Client: The target is plasmid stabilization protein from Saganbacteria: MIYFFKPSFKRLFKKLQALKRDQVLEAIEALKIVLESKKSIEGLGLKLLSNNIWEIRSSLKDRIIFTFDDEIITFVLVGNHDEVKRYLKNL

The starting antibody Fv, with its heavy chain (HC) and light chain (LC) each numbered sequentially, is: VH: DVQLVESGGGLVQPGGSRKLSCSASGFTFSKANMHWVRQAPEKGLEWVAYIAMIVDVQYYADTVKGRFTISRDDPKNTLFLQMTSLRSEDTAMYYCVRSDSPRRGSDLDFWGQGTTLTVSS VL: DIVMTQATSSVPVTPGESVSISCRSSKSLLDDDGYNLLYWFLQRPGQSPQLLIYRASNRYSGVPDRFSGSGSGTAFTLTISRLEAEDVGVYYCMQNLEDPRTFGAGTKLELK

Predicted structure:
Amino acid sequence: MIYFFKPSFKRLFKKLQALKRDQVLEAIEALKIVLESKKSIEGLGLKLLSNNIWEIRSSLKDRIIFTFDDEIITFVLVGNHDEVKRYLKNL
Amino acid sequence: DVQLVESGGGLVQPGGSRKLSCSASGFTFSKANMHWVRQAPEKGLEWVAYIAMIVDVQYYADTVKGRFTISRDDPKNTLFLQMTSLRSEDTAMYYCVRSDSPRRGSDLDFWGQGTTLTVSS
Amino acid sequence: DIVMTQATSSVPVTPGESVSISCRSSKSLLDDDGYNLLYWFLQRPGQSPQLLIYRASNRYSGVPDRFSGSGSGTAFTLTISRLEAEDVGVYYCMQNLEDPRTFGAGTKLELK
């Protein structure tokens, strides 16, 4: 697996409160475990949104959006439910 | 045993430059968020800079923004602080500080011994 | 920036007594999930700071149960029951809500 972070993700990550940033990092590490070892992790909330666009949860309110293609994972944004809906609408 | 060993301090002229290093061992360095925190003589603690694990993201205190650059070399287990345009108010003990696991809720949970920077004419 | 205030700079103490150290913040330290992001550190003479309490009331690993933290929002207290000689040093509070992270000026405990 190869992991990339888009500038959009980095910008949104920097605006988070400190504990929220840590929750995002933990969710990314949990995702790596699921993808690399095929182990299930409860509470991650991994789901396919559209085409090759996926979501995981980092907190009650926040989601991480990424694309997954040919063992390449690109993190695109982190945001709340409404922000995720806007992303999907603009596809 | 967790160890953080800072180096690269010493005496520097105002306007000069210096690069601090921190060698880490006893934990998975690439899975830790890292900080620089400084303590001036007879003053309290001041957070200086932070670099996130995994994501290439850095934060700086306003007092050092544009002059200091935090960086990390994960294969070498090393944290850096590149300092330029040094001023007398940058004189302090500089600590390398770890935040290992956000799920445990602890942050800044291990501190090195520090290295002293003195900026004086 | 969030200003952290420790109103008392020094407290003379005697082993065996209980002592409380106060910390106030200029802004509520409750995050969006209801956690109080207030941390306490001890710096013993000649040593680096060490973490005692995280998220206002949780003892870090290896910290004796005579240390307890309390408070919420903008007002916090560290209490040391049955103080021991090794507990002398400077106690700092820190907010971990937002950058820049900021510390109080410290409260020094000294033996009488």

Consultant: All structures and outcomes here are computed predictions, untested by experiment.

Client: What does HC I54M/R103G do?

Consultant: It gives a better predicted binder and becomes the parent sequence. In CDR-H2, HC M54 keeps isoleucine's contacts with target F5 and E29 and trades L25 for I28, perhaps because methionine reaches farther. In CDR-H3, arginine and glycine alike only graze the target. HC M53 also gains target E29, and HC Q58 forms a backbone hydrogen bond with target K14. Neither edit can be credited alone.

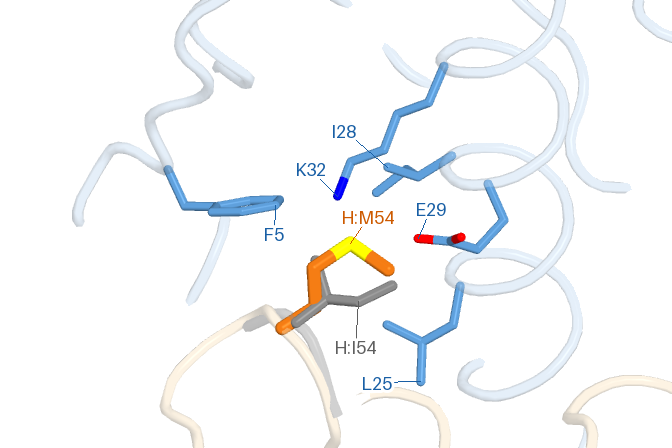
HC I54M beside target F5, L25, I28 and E29, with the old side chain gray, the new one orange and target residues blue. These views use one predicted model apiece and draw its polar contacts as dashes; the text goes by what most predictions agree on, which may be fewer bonds.

Client: What about HC K31P/G103N?

Consultant: Predicted binding is reduced, so the parent sequence stays. Proline removes the CDR-H1 salt bridge to target E29, while HC N103 settles against target E26. HC M53 loses target L25 and E29, and HC M54 loses target F5. These losses probably outweigh the new packing.

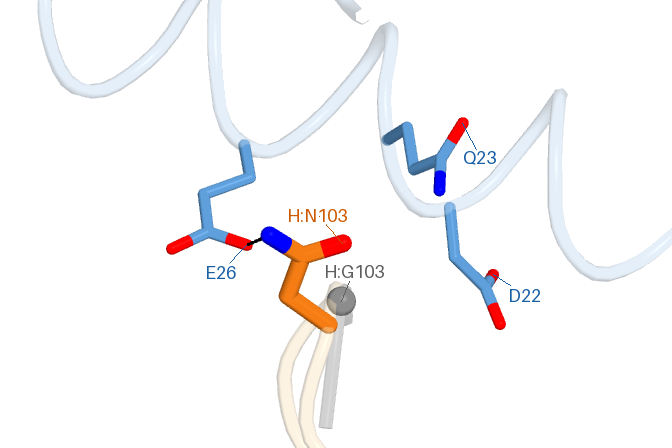
HC G103N with target D22, Q23 and E26.

Client: And LC Y35K/L97I?

Consultant: Predicted binding is unchanged, and neither edit is kept. Lysine gives up LC Y35's faint contact with target L19. In CDR-L3, LC I97 meets target Q17 through a backbone hydrogen bond in place of leucine's packing, so little seems to be lost.

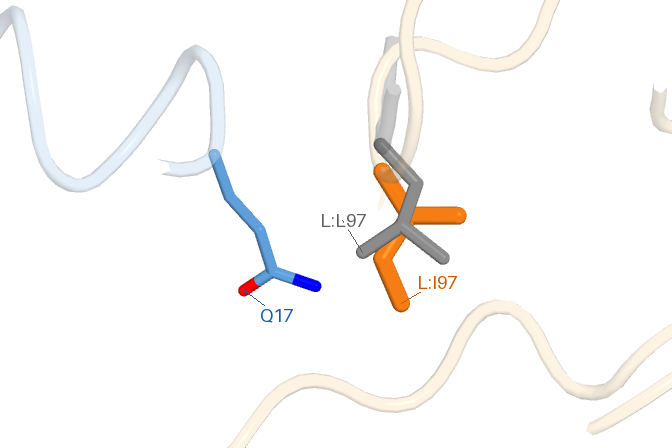
LC L97I with target Q17.

Client: How does HC V55I/D107G fare?

Consultant: It leaves predicted binding about the same and is set aside. HC I55 still lies against target F5 and F13, exchanging F9 for L25, one hydrophobic partner for another. Glycine at HC 107 removes a negative charge near target D22, with no evident benefit in this pairing.

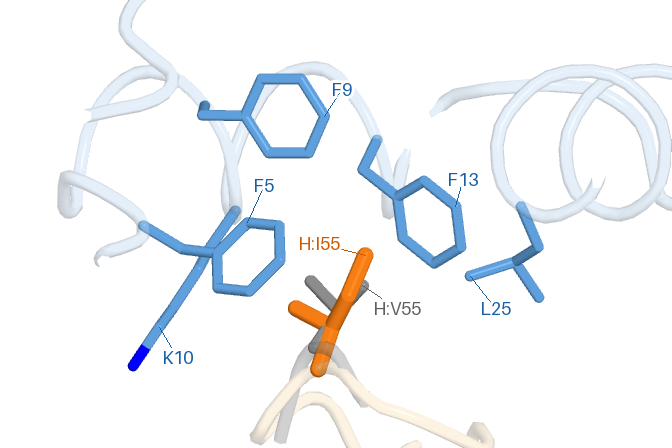
HC V55I with target F5, F9, F13 and L25.

Client: What happens with HC V55D/V57Y?

Consultant: This candidate is a far poorer predicted binder and is dropped. In the parent sequence, HC V55 covers target F5, F9 and F13, and HC V57 rests against target K10, F13 and K14. The candidate cannot be placed reliably, so its contacts are unknown. A charge on the aromatic patch, a bulky ring beside it, or both could be responsible.

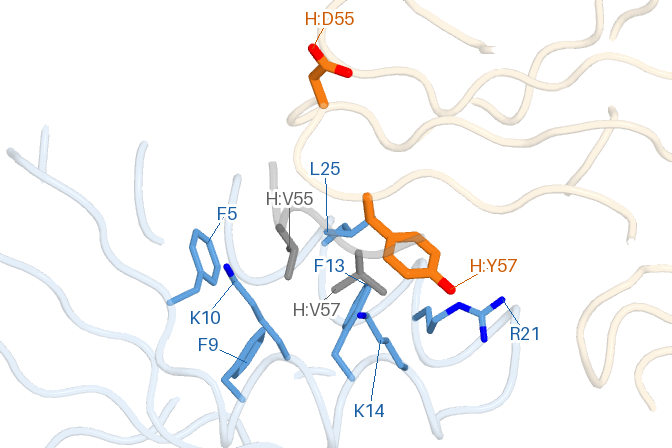
HC V55D/V57Y with target F5, F9, K10, F13 and K14.

Client: And HC M53F/V57E?

Consultant: Predicted binding is greatly reduced, and the parent sequence stands. HC F53 touches target L25 and E29 as methionine does. HC E57 keeps target K10 and F13 but loses K14, and the salt bridge from HC D56 to target K10 disappears. Despite the nearby lysines, glutamate may be ill suited to lying against target F13, though the bulkier HC F53 could share the blame.

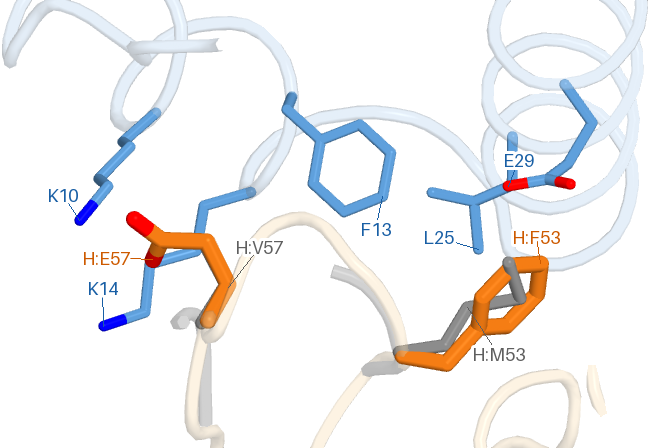
HC M53F/V57E with target K10, F13, K14, L25 and E29.

Client: What about HC P102L with LC D33Q?

Consultant: Predicted binding is improved, and both edits join the parent sequence. HC L102 leans on target E26, whereas proline sits against target D22 and L25. In CDR-L1, LC Q33 preserves the hydrogen bond to target Q23 without aspartate's charge, and LC N96 gains contact with target A18. The altered packing may help, as may less negative charge near an acidic stretch of helix.

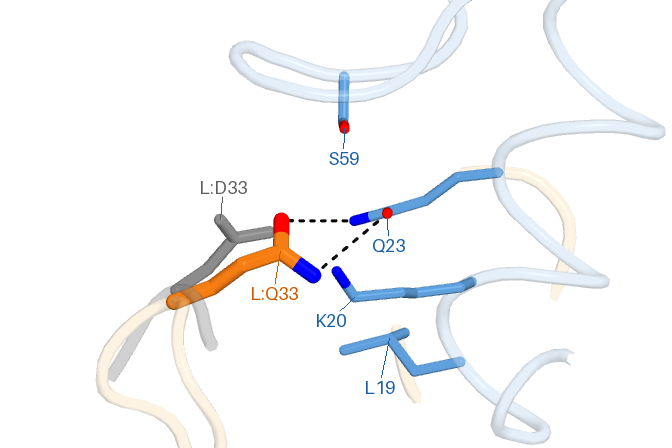
LC D33Q with target L19, K20 and Q23.

Client: How does HC Y50E/V55P compare?

Consultant: There is no real change in predicted binding, so it is not adopted. HC E50 turns a glancing contact with target R21 into a salt bridge. HC P55 leaves the aromatic patch, but HC M54 takes up target F9 and F13 while releasing I28 and E29. The new salt bridge and the shifted methionine may make up for the missing valine.

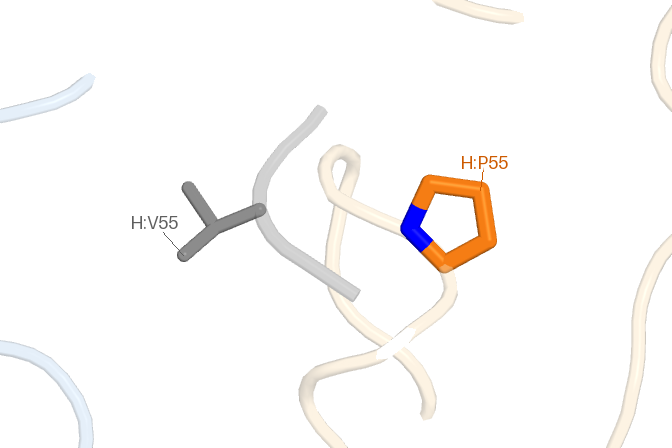
HC V55P, with the old binder laid onto the new pose and no target residue near enough to draw.

Client: What does HC V57E/L102K give?

Consultant: A poorer predicted binder, which is discarded. HC E57 again loses target K14, and HC D56 again loses its salt bridge to target K10. HC K102 only brushes target E26, despite their opposite charges, giving up leucine's closer contact. The repeated pattern points toward the glutamate without isolating it.

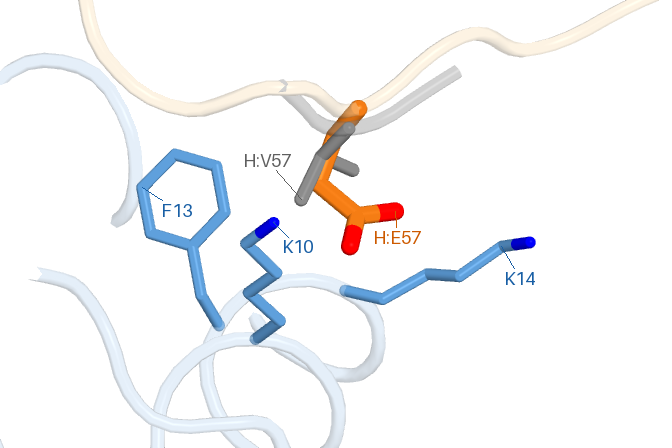
HC V57E with target K10, F13 and K14.

Client: And HC M53K with LC L97R?

Consultant: This reduces predicted binding, so neither edit is retained. HC K53 abandons methionine's contacts with target L25 and E29, and HC Q58 loses its backbone hydrogen bond to target K14. LC 97 only skims target Q17 before and after, which makes lost packing at HC 53 the likelier cause.

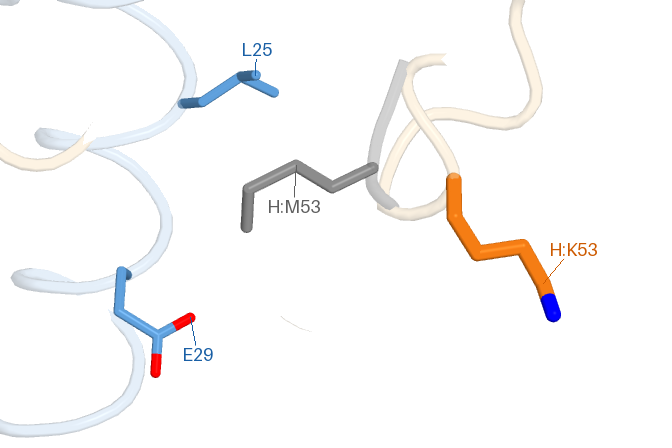
HC M53K with target L25 and E29.

Client: What about HC Y59T with LC E98D?

Consultant: The pair makes a better predicted binder and is carried forward. LC D98 forms a hydrogen bond to target Q17, where the longer glutamate has no lasting contact. HC T59 stays against target K14 but gives up tyrosine's hydrogen bonds to target R21 and the K14 backbone. The new bond may contribute, but given those losses, the contacts do not fully explain the gain.

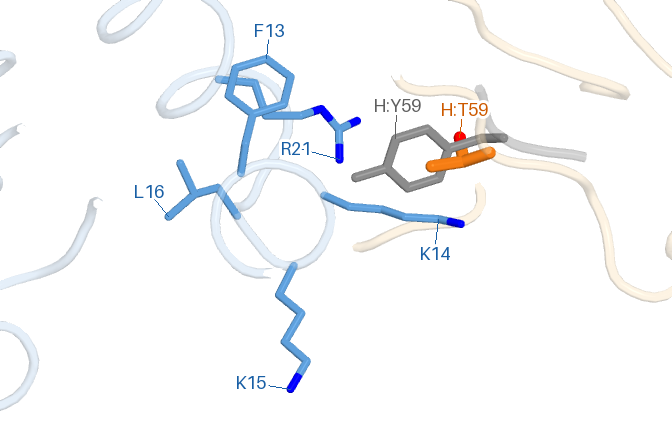
HC Y59T with target F13, K14 and R21.

Client: How does HC T59D/G105R do?

Consultant: Predicted binding holds level, and the parent sequence remains. HC D59 touches target K14 as threonine does. Unlike glycine, HC R105 reaches target L19, D22 and Q23 and forms a salt bridge with E26, while HC V55 loses target F9. The cost of immobilizing a flexible arginine may offset its contacts.

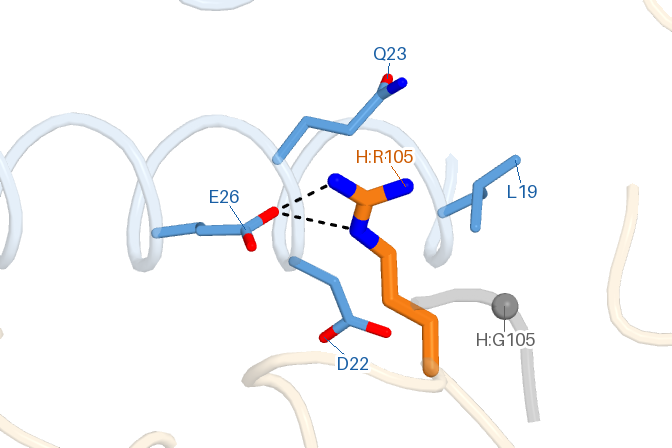
HC G105R with target L19, D22, Q23 and E26.

Client: And HC L102Y with LC L97Y?

Consultant: It is a comparable predicted binder and is not kept. HC Y102 meets target E26 more loosely than leucine. LC Y97 retains the backbone hydrogen bond to target Q17, though LC D98 loses its own bond there. Neither ring finds a new partner.

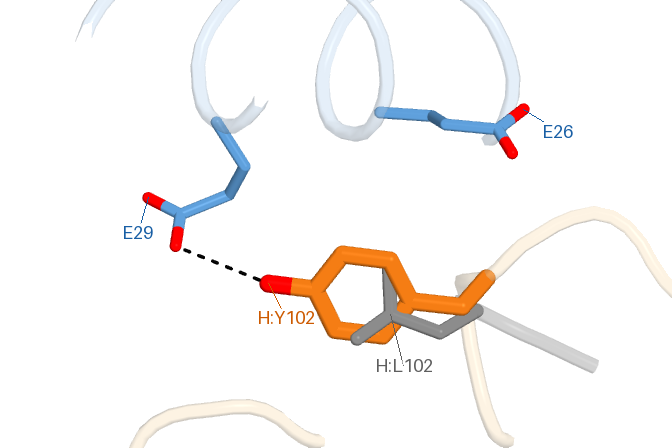
HC L102Y with target E26 and E29.

Client: What comes of HC V57R with LC L97T?

Consultant: Predicted binding is sharply reduced, and the candidate is rejected. Its placement is too uncertain to show what becomes of HC V57's contacts with target K10, F13 and K14, or LC L97's bond to target Q17. A long, positive arginine between two target lysines is the more plausible culprit, since LC 97 tolerates isoleucine and tyrosine.

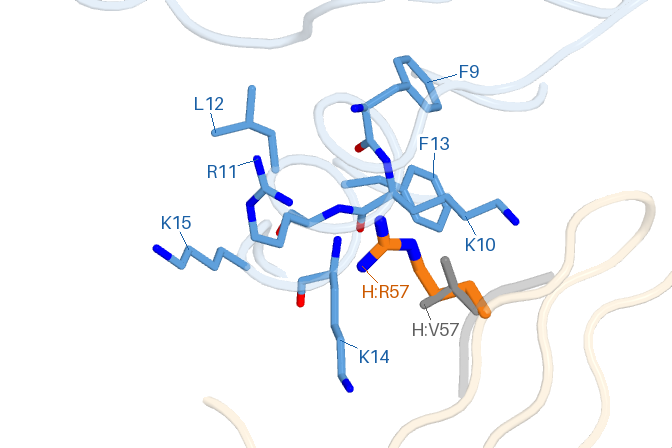
HC V57R, laid onto the parent sequence's pose, with target K10, F13 and K14.

Client: What about HC Q58R/T59N?

Consultant: Predicted binding is essentially unchanged, so the parent sequence stays. HC R58 keeps the backbone hydrogen bond to target K14, and HC N59 rests on that lysine as threonine does. HC D56 loses its salt bridge to target K10, suggesting that this loss alone does not explain the HC V57E results.

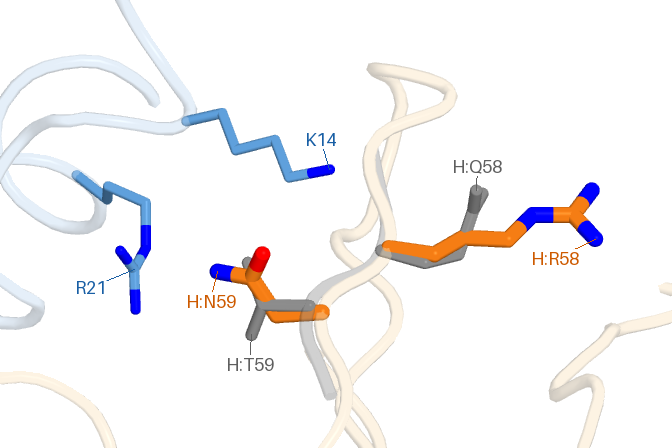
HC Q58R/T59N with target K14 and R21.

Client: And HC D56S with LC L97H?

Consultant: This is neither a better nor a poorer predicted binder, and it is left aside. Serine reduces the salt bridge with target K10 to a light touch. LC H97 keeps the backbone hydrogen bond to target Q17, while LC D98 loses its bond. Both lost interactions appear dispensable here.

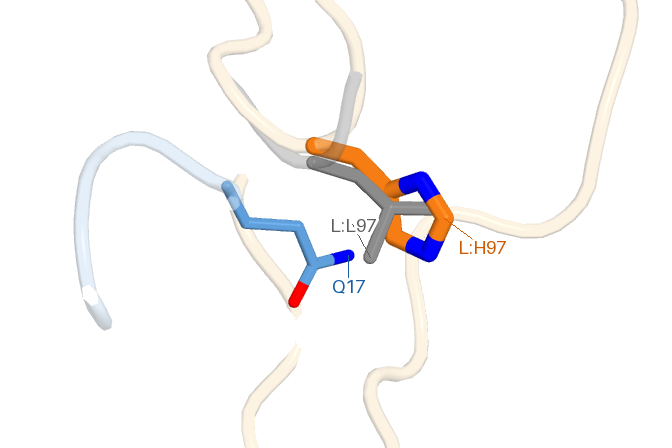
LC L97H with target Q17.

Client: How does HC S101I/G105L fare?

Consultant: Predicted binding stays about the same, and the edits are not adopted. HC I101 adds target L25 to serine's contact with target D22, and HC L105 reaches target L19 and D22, which glycine does not. Covering an aspartate with nonpolar groups may cancel the benefit of extra packing.

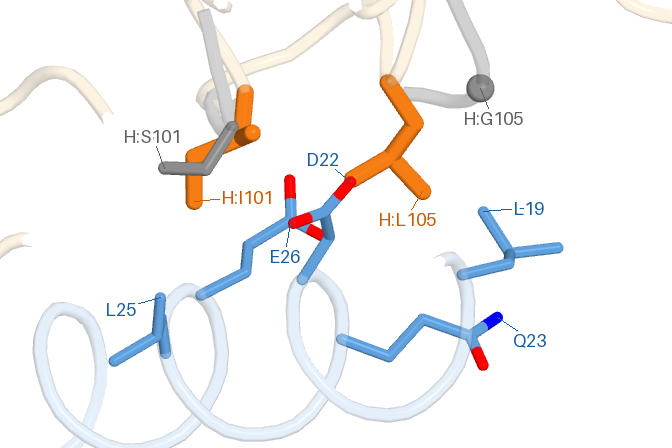
HC S101I/G105L with target L19, D22 and L25.

Client: Which design is best overall?

Consultant: The one carrying HC I54M/Y59T/P102L/R103G and LC D33Q/E98D, a far better predicted binder than the start, with a confidently modelled interface: VH: DVQLVESGGGLVQPGGSRKLSCSASGFTFSKANMHWVRQAPEKGLEWVAYIAMMVDVQTYADTVKGRFTISRDDPKNTLFLQMTSLRSEDTAMYYCVRSDSLGRGSDLDFWGQGTTLTVSS VL: DIVMTQATSSVPVTPGESVSISCRSSKSLLDDQGYNLLYWFLQRPGQSPQLLIYRASNRYSGVPDRFSGSGSGTAFTLTISRLEAEDVGVYYCMQNLDDPRTFGAGTKLELK

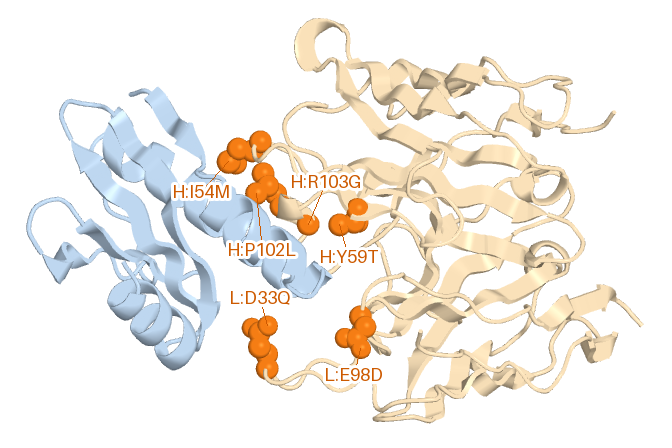
The final complex, with the target pale blue, the binder pale orange and side chains that differ from the start as orange spheres.

Client: What does this target want from a binder?

Consultant: The predictions favor a hydrophobic CDR-H2 over target F5, F9, F13, L25 and I28, with flexible methionines at HC 53 and 54, a compact nonpolar residue at HC 55, and valine at HC 57. Every candidate replacing that valine fares worse, though each carries a second edit.

Around this core, the favored design places HC L102 on target E26 and forms salt bridges from HC K31, LC D32 and LC D99 to target E29, K20 and R21, respectively. LC Q33 and LC D98 supply hydrogen bonds to target Q23 and Q17. Small polar residues suit HC 59, and LC 97 accepts several shapes, probably because it bonds through backbone.

Within the limits of paired edits, the predictions argue against charge at HC 53, 55 or 57, bulk at HC 57, and proline at HC 31. Extra contacts from HC 101 or 105 bring no evident gain, so preserving the fit of CDR-H2 comes first.